# Substitutions at the interface of a nanobody with the RelE/StbE toxin

The target was a bacterial RelE/StbE replicon stabilization toxin.

Target sequence: MTYSLKFHPDALEEWGNLPEPVKNYFKNKLEQRLENPHTPKSRLSGGYNLYKIKRMRPAFRLTYHVNDTELIVTALSVGKRDGEVYKEMLKRLNNN

Starting nanobody, numbered sequentially along its chain: DVQLVESGGGLVQPGGSLRLSCAASGFTFGEYELSWFRQAPGKEREFIGAINLVIEYIYYADSEKGRFTISRDNSKNTLYLQMNSLRPEDTAVYYCAAERQLYDPYPSSTIYWGQGTLVTVSS

The predicted pose of the binder on its target:
């Protein structure tokens, strides 16, 4: 079962600013997660069906939320700094 | 405004092939999911498949068994549906559709529809 992918508007802007190799890395990972978005090792605490995708060289993170009722994966934030990425994710989850 | 114009429909023999085009305009290409649907006479509109343009990911309805292929022209705002091994049961009006792939917690995203192109598969 393939989930639909949506982006928070601010996350789409961040996506557009990614270096092409980083963008290609996350494209490939998102394709896998759309087929199986619940990856226990990538789950974030807080009980909100929140997950991350990490890239190590250079370090980047993408966060997403999973809505199992609508079958939607929503990319909430993407960027280089872990603290900033998670802070923006939480802000966007509550404000949008 | 988003506008979608399908073309390429017509009469084709069973076992034949046909390539449909959907010319899209009036939107930022990388913010949408584009899809193909069809509606046979007396039946509900049926999802065929889609491409998410943000990550360039193509997927098909679970019922689709690989006779149809979705592609696009990177230099144009054009979506294609290649249909092979056509059968009389594929006779339908074929529609393309566009939906913004931005999260909106208020009203649901609007789906924009083309006018459709008729495909008739008959001996």

All structures and binding effects described here were predicted by computation, and none was measured experimentally.

## The CDR2 contact with the target helix

The first variant changed binder Tyr57 to Ile and came out behind the starting design in the prediction. In CDR2, the tyrosine had rested against the helical target residues Glu31 and Leu34 and formed a hydrogen bond with Glu35. With isoleucine, the complex could not be modelled reliably. The shorter side chain has no hydroxyl group and probably could not replace that combination of packing and polar contact. The starting sequence remained the working design.

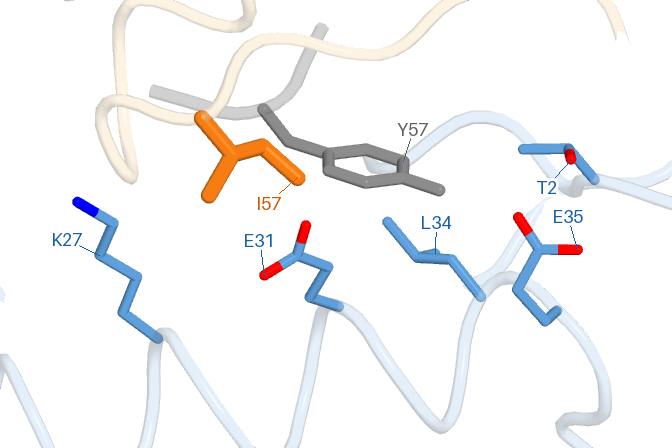
Binder Tyr57 to Ile near target Glu31, Leu34 and Glu35, with the old side chain in gray, the new one in orange and target residues in blue. Each close-up shows one of several predicted models, with close polar atoms joined by dashes; the discussion ignores those that don't recur across predictions.

## CDR3 and the N-terminal strand of the target

Substitution of binder Ser108 to Pro was predicted to be advantageous. Neither residue made a lasting contact with the toxin, so the contacts did not explain the gain. Proline restricts backbone rotation and may have steadied CDR3 in a useful conformation. Pro108 entered the working design.

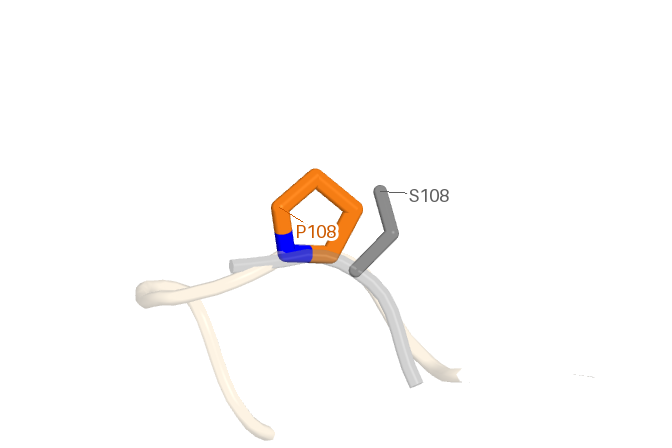
Binder Ser108 to Pro, with no target residue near enough to be drawn.

Computed binding went down when binder Gln101 was changed to Asp. The main-chain hydrogen bond between this position and target Phe7 persisted, and binder Asn52 gained packing against target Leu5, but the salt bridge from binder Glu99 to target Lys6 disappeared. A new carboxylate so near Glu99 may have disturbed that pairing, and aspartate is also generally ill suited to an extended backbone. The substitution was discarded.

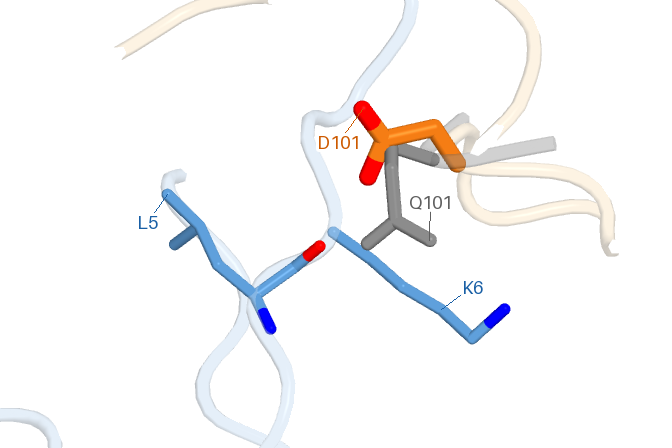
Binder Gln101 to Asp beside target Leu5 and Lys6.

At the same position, Gln101 to Val scored above the working design. Valine preserved the main-chain bond to target Phe7 and added no new contact. Because β-branched residues favor extended conformations, it plausibly helped the loop lie along the target strand, an inference consistent with the aspartate result. Val101 was carried forward with Pro108.

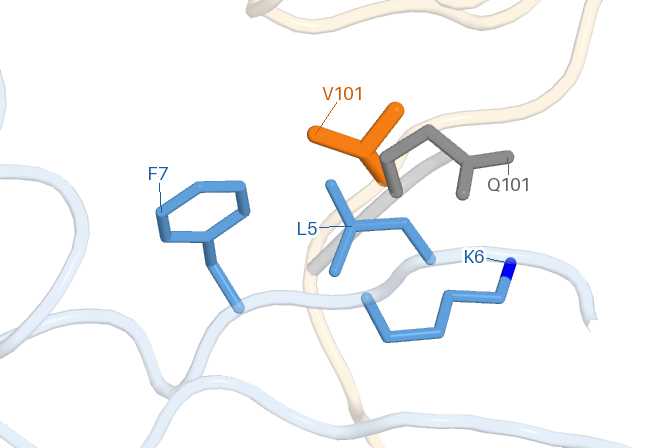
Binder Gln101 to Val alongside target Leu5, Lys6 and Phe7.

## The hydrophobic patch and its polar surroundings

The next variant combined binder Val54 to Gln, Ile55 to Val and Tyr57 to Val, and it fell far behind in the prediction. Val54 had sat against a hydrophobic patch formed by target Phe7, Leu12 and Trp15, of which glutamine retained only Leu12. Ile55 had reached target Leu5, Trp15, Lys27 and Leu30, whereas the smaller valine met Phe7 and Trp15. Val57 lay against target Leu5, Lys27, Leu30 and Glu31, without the former hydrogen bond to Glu35.

Elsewhere, binder Ile58 gained a backbone hydrogen bond to target Glu31, and binder Tyr59 came against target Ser4 and Leu34. This pattern suggested that CDR2 had shifted into a less favorable arrangement despite its new contacts. No single substitution could be blamed, and none was kept.

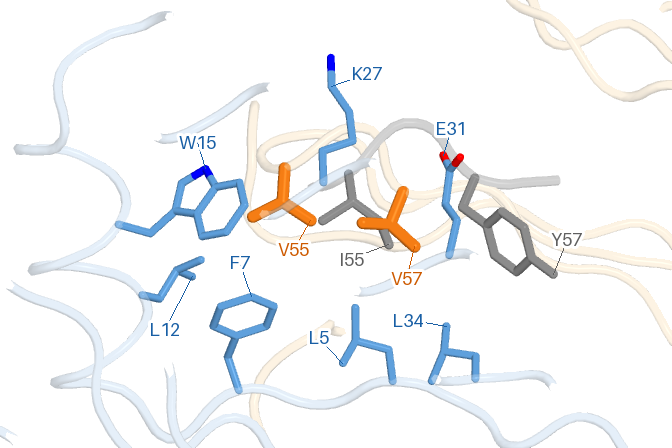
Binder Ile55 to Val and Tyr57 to Val among target Leu5, Phe7, Trp15, Lys27, Glu31 and Leu34.

Changing binder Ser109 to Ile left computed binding about where it was. The serine had only grazed target Lys6, and isoleucine found no consistent partner, although binder Leu102 gained contact with target Pro9. Added hydrophobic bulk appeared to offer little at this peripheral CDR3 position, and Ser109 stayed.

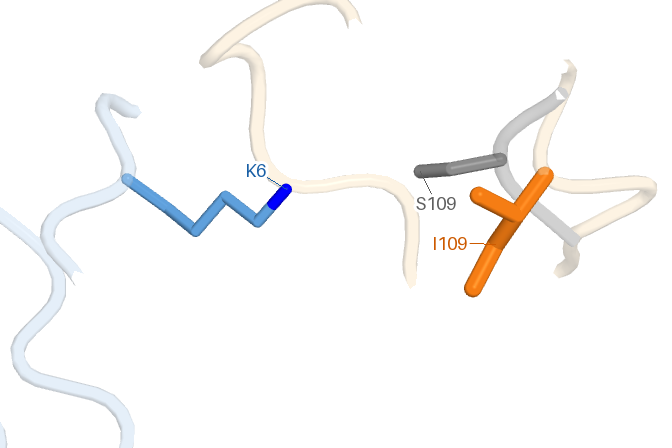
Binder Ser109 to Ile near target Lys6.

Together, binder Tyr59 to Lys, Glu99 to Asp and Ser109 to Gly were predicted to be tolerated, with no clear gain. Lysine maintained the packing against target Thr2 and added a hydrogen bond to Ser4. Aspartate, although shorter than glutamate, still formed the salt bridge to target Lys6, while glycine gave up only a marginal contact with that residue. Preservation of the main interactions probably accounted for the even result, though opposing effects could have cancelled. The working design was unchanged.

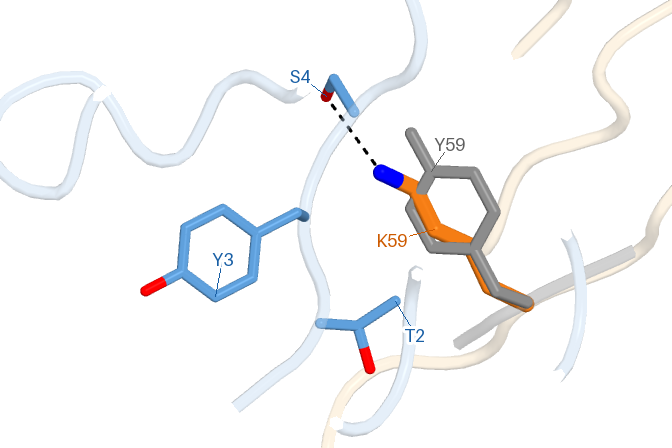
Binder Tyr59 to Lys beside target Thr2, Tyr3 and Ser4.

Binder Val54 to Glu was predicted to be severely damaging. No dependable binding arrangement emerged for the variant. In place of valine, glutamate would have brought a charge against target Phe7, Leu12 and Trp15, where the cost of removing water from a carboxylate was unlikely to be repaid. Val54 was retained.

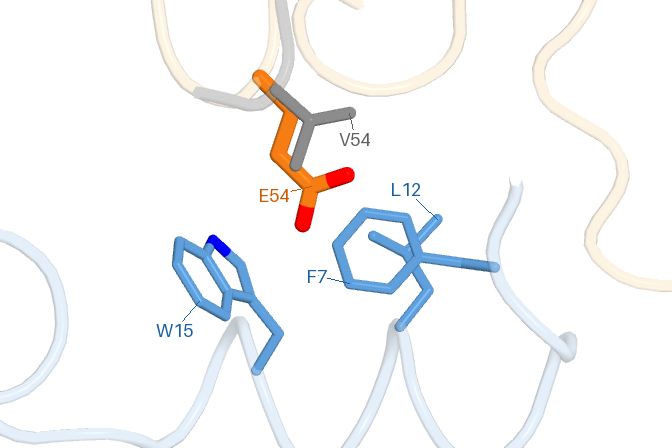
Binder Val54 to Glu, superimposed on the earlier design's pose, with target Phe7, Leu12 and Trp15.

## Contacts spanning CDR2 and CDR3

A variant carrying binder Tyr57 to Glu, Tyr59 to Phe and Tyr103 to Thr scored far below the working design. Its position on the toxin was uncertain, so only the former contacts could be interpreted. Glutamate at position 57 would have faced the acidic target residues Glu31 and Glu35, making repulsion plausible. Phenylalanine conserved the ring that had met target Thr2, while threonine removed an aromatic side chain from a position that had touched target Thr74 and paired with the Phe7 backbone. These effects could not be separated, and the variant was set aside.

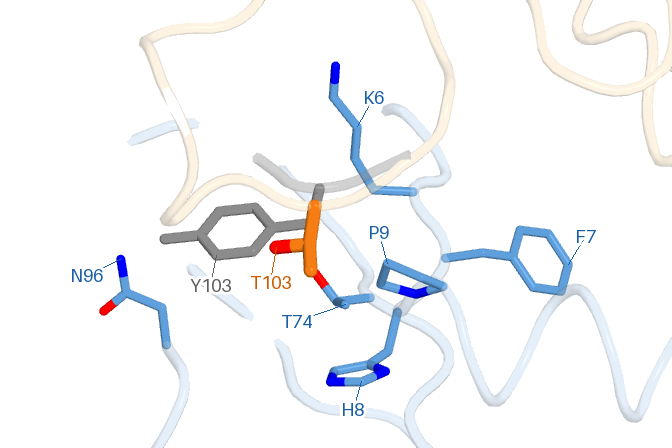
Binder Tyr103 to Thr near target Lys6, Phe7, His8, Pro9, Thr74 and Asn96.

With binder Ile55 to Tyr, Tyr59 to Leu and Val101 to Asp, computed binding dropped sharply. The nanobody again could not be placed with confidence. Tyrosine may have been too large for the space that Ile55 filled among target Leu5, Trp15, Lys27 and Leu30, and aspartate at position 101 had already been unfavorable alone. The effect of leucine near target Thr2 was unresolved. None of these substitutions was adopted.

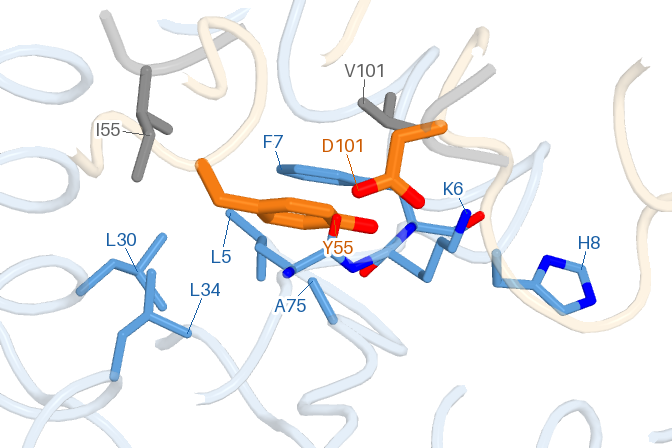
Binder Ile55 to Tyr and Val101 to Asp, overlaid on the earlier design's pose, with target Leu5, Lys6, Phe7, Leu30 and Leu34.

## The central stretch of CDR3

Binder Leu102 to Gln scored about level with the working design. Leucine had leaned on target Leu12, whereas glutamine lay against Pro9. The exchange suggested that this site accepted a polar side chain able to offer some packing of its own. With no advantage predicted, Leu102 remained.

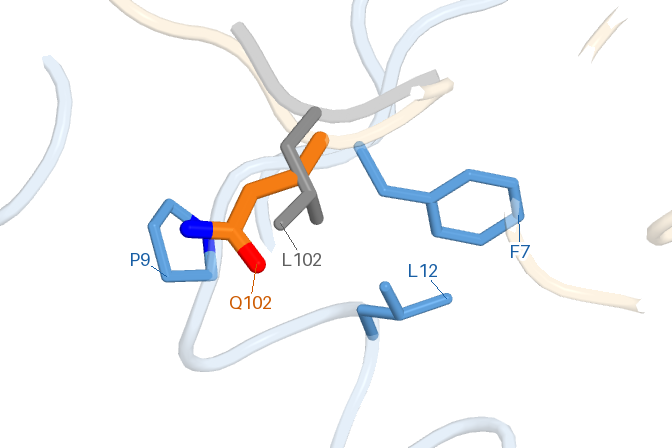
Binder Leu102 to Gln next to target Phe7, Pro9 and Leu12.

The combination of binder Arg100 to Ser, Tyr106 to Asn and Pro107 to Lys came out far ahead in the prediction. Serine kept the backbone hydrogen bond that arginine had made to target Lys6. Asn106 brushed target Asn96, where tyrosine had had no stable contact, and position 107 had no steady partner before or after. Other gains appeared at unchanged residues: binder Asn52 and Leu102 settled against target Leu5 and Pro9, respectively, and binder Ser109 formed a hydrogen bond with target Lys6.

The benefit therefore seemed largely indirect. Removing arginine may have eased crowding or repulsion near target Lys6, and replacing proline may have let the loop adjust, but no variant isolated either effect. All three substitutions joined the working design.

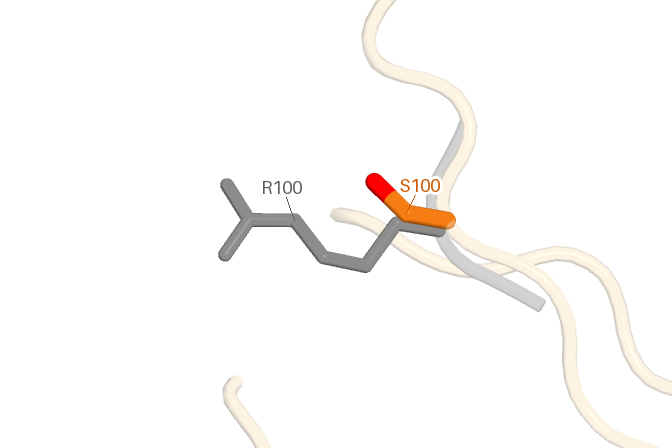
Binder Arg100 to Ser, with no target residue close enough to appear.

Binder Tyr103 to Val made little difference to computed binding. Valine maintained the main-chain bond to target Phe7 and packed against Lys6 and Phe7 instead of Thr74, while the hydrogen bond from binder Ser109 to target Lys6 was lost. The aromatic ring thus appeared dispensable when backbone pairing and some local packing survived. The working design kept Tyr103.

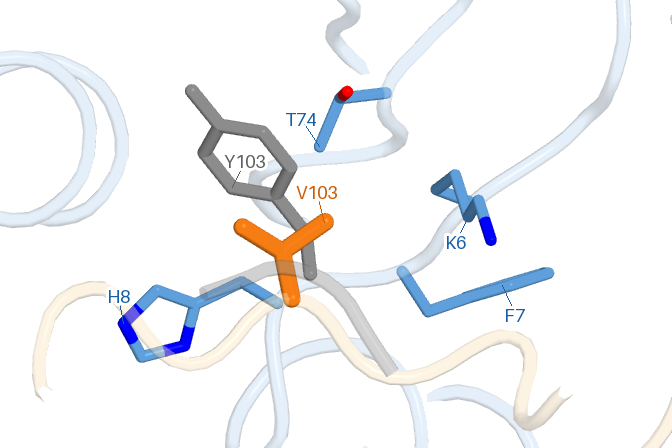
Binder Tyr103 to Val with target Lys6, Phe7, His8 and Thr74.

## The surface around target Trp15

Substituting binder Val54 to Met sent computed binding steeply down. Methionine still touched target Phe7 and Leu12 but no longer met Trp15. The salt bridge from binder Glu56 to target Lys27 was also lost, as was the packing of binder Asn52 and Leu102 against target Leu5 and Pro9. Hydrophobicity alone seemed insufficient here, and the longer, flexible side chain probably disturbed the seating of both loops. The variant was rejected.

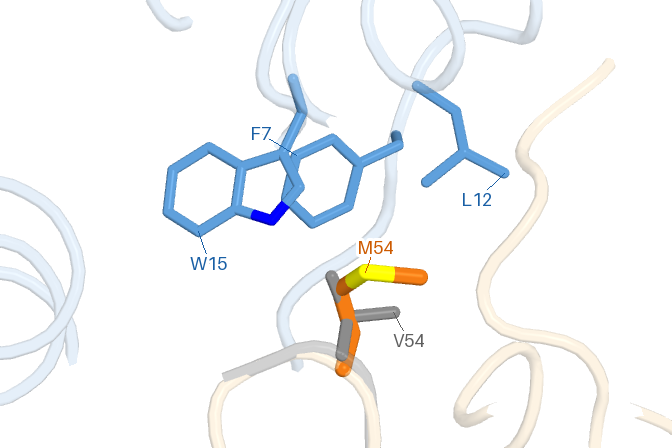
Binder Val54 to Met beside target Phe7, Leu12 and Trp15.

Binder Val54 to Trp, Ile55 to Val and Val101 to Thr, introduced together, were predicted to be highly damaging. The modelling gave no trustworthy complex. A bulky indole was unlikely to fit where valine had met target Phe7, Leu12 and Trp15, in keeping with the earlier results at position 54. However, shortening Ile55 or adding a hydroxyl group at position 101, beside the target strand, could also have contributed. The working design stood.

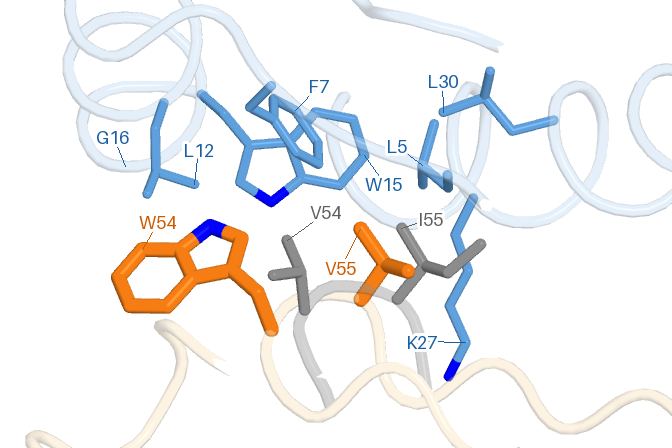
Binder Val54 to Trp and Ile55 to Val among target Leu5, Phe7, Leu12, Trp15, Lys27 and Leu30.

## The rim near the target C-terminus

Binder Asn106 to Gln came out roughly even in the prediction. The glancing contact with target Asn96 lapsed, and binder Asp62 gained a hydrogen bond to the backbone of target Met1. Both contacts involved the ends of the target chain and may have contributed little. Asn106 was kept.

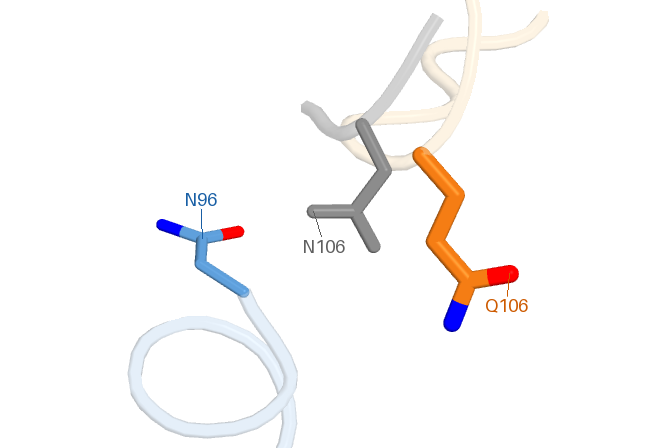
Binder Asn106 to Gln near target Asn96.

## What the predictions favored

The best design carried Arg100 to Ser, Gln101 to Val, Tyr106 to Asn, Pro107 to Lys and Ser108 to Pro, all in CDR3. It scored far above the starting nanobody, and its interface was predicted with confidence.

Final sequence: DVQLVESGGGLVQPGGSLRLSCAASGFTFGEYELSWFRQAPGKEREFIGAINLVIEYIYYADSEKGRFTISRDNSKNTLYLQMNSLRPEDTAVYYCAAESVLYDPNKPSTIYWGQGTLVTVSS

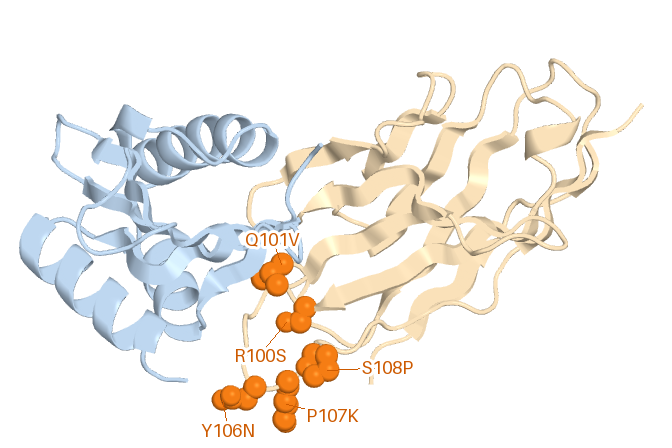
The final complex, with the target in pale blue, the binder in pale orange and side chains that differ from the start as orange spheres.

In CDR2, the predictions favored the original residues: compact, nonpolar Val54 against target Phe7, Leu12 and Trp15, and Tyr57 combining helix packing with a hydrogen bond to target Glu35. Aliphatic Ile55 filled the adjoining surface, although it was never varied alone, and Glu56 paired with target Lys27 but went untested.

In CDR3, they favored backbone pairing with target Phe7 through binder positions 101 and 103, with valine the best residue tried at 101, and an acidic residue at 99 facing target Lys6. Pro108 and the grouped Ser100, Asn106 and Lys107 improved computed binding, probably through loop shape. Binder positions 59, 102, 103, 106 and 109 accepted some variation. The predictions argued against a charged or larger side chain at 54, aspartate at 101, and loss of the tyrosine at 57.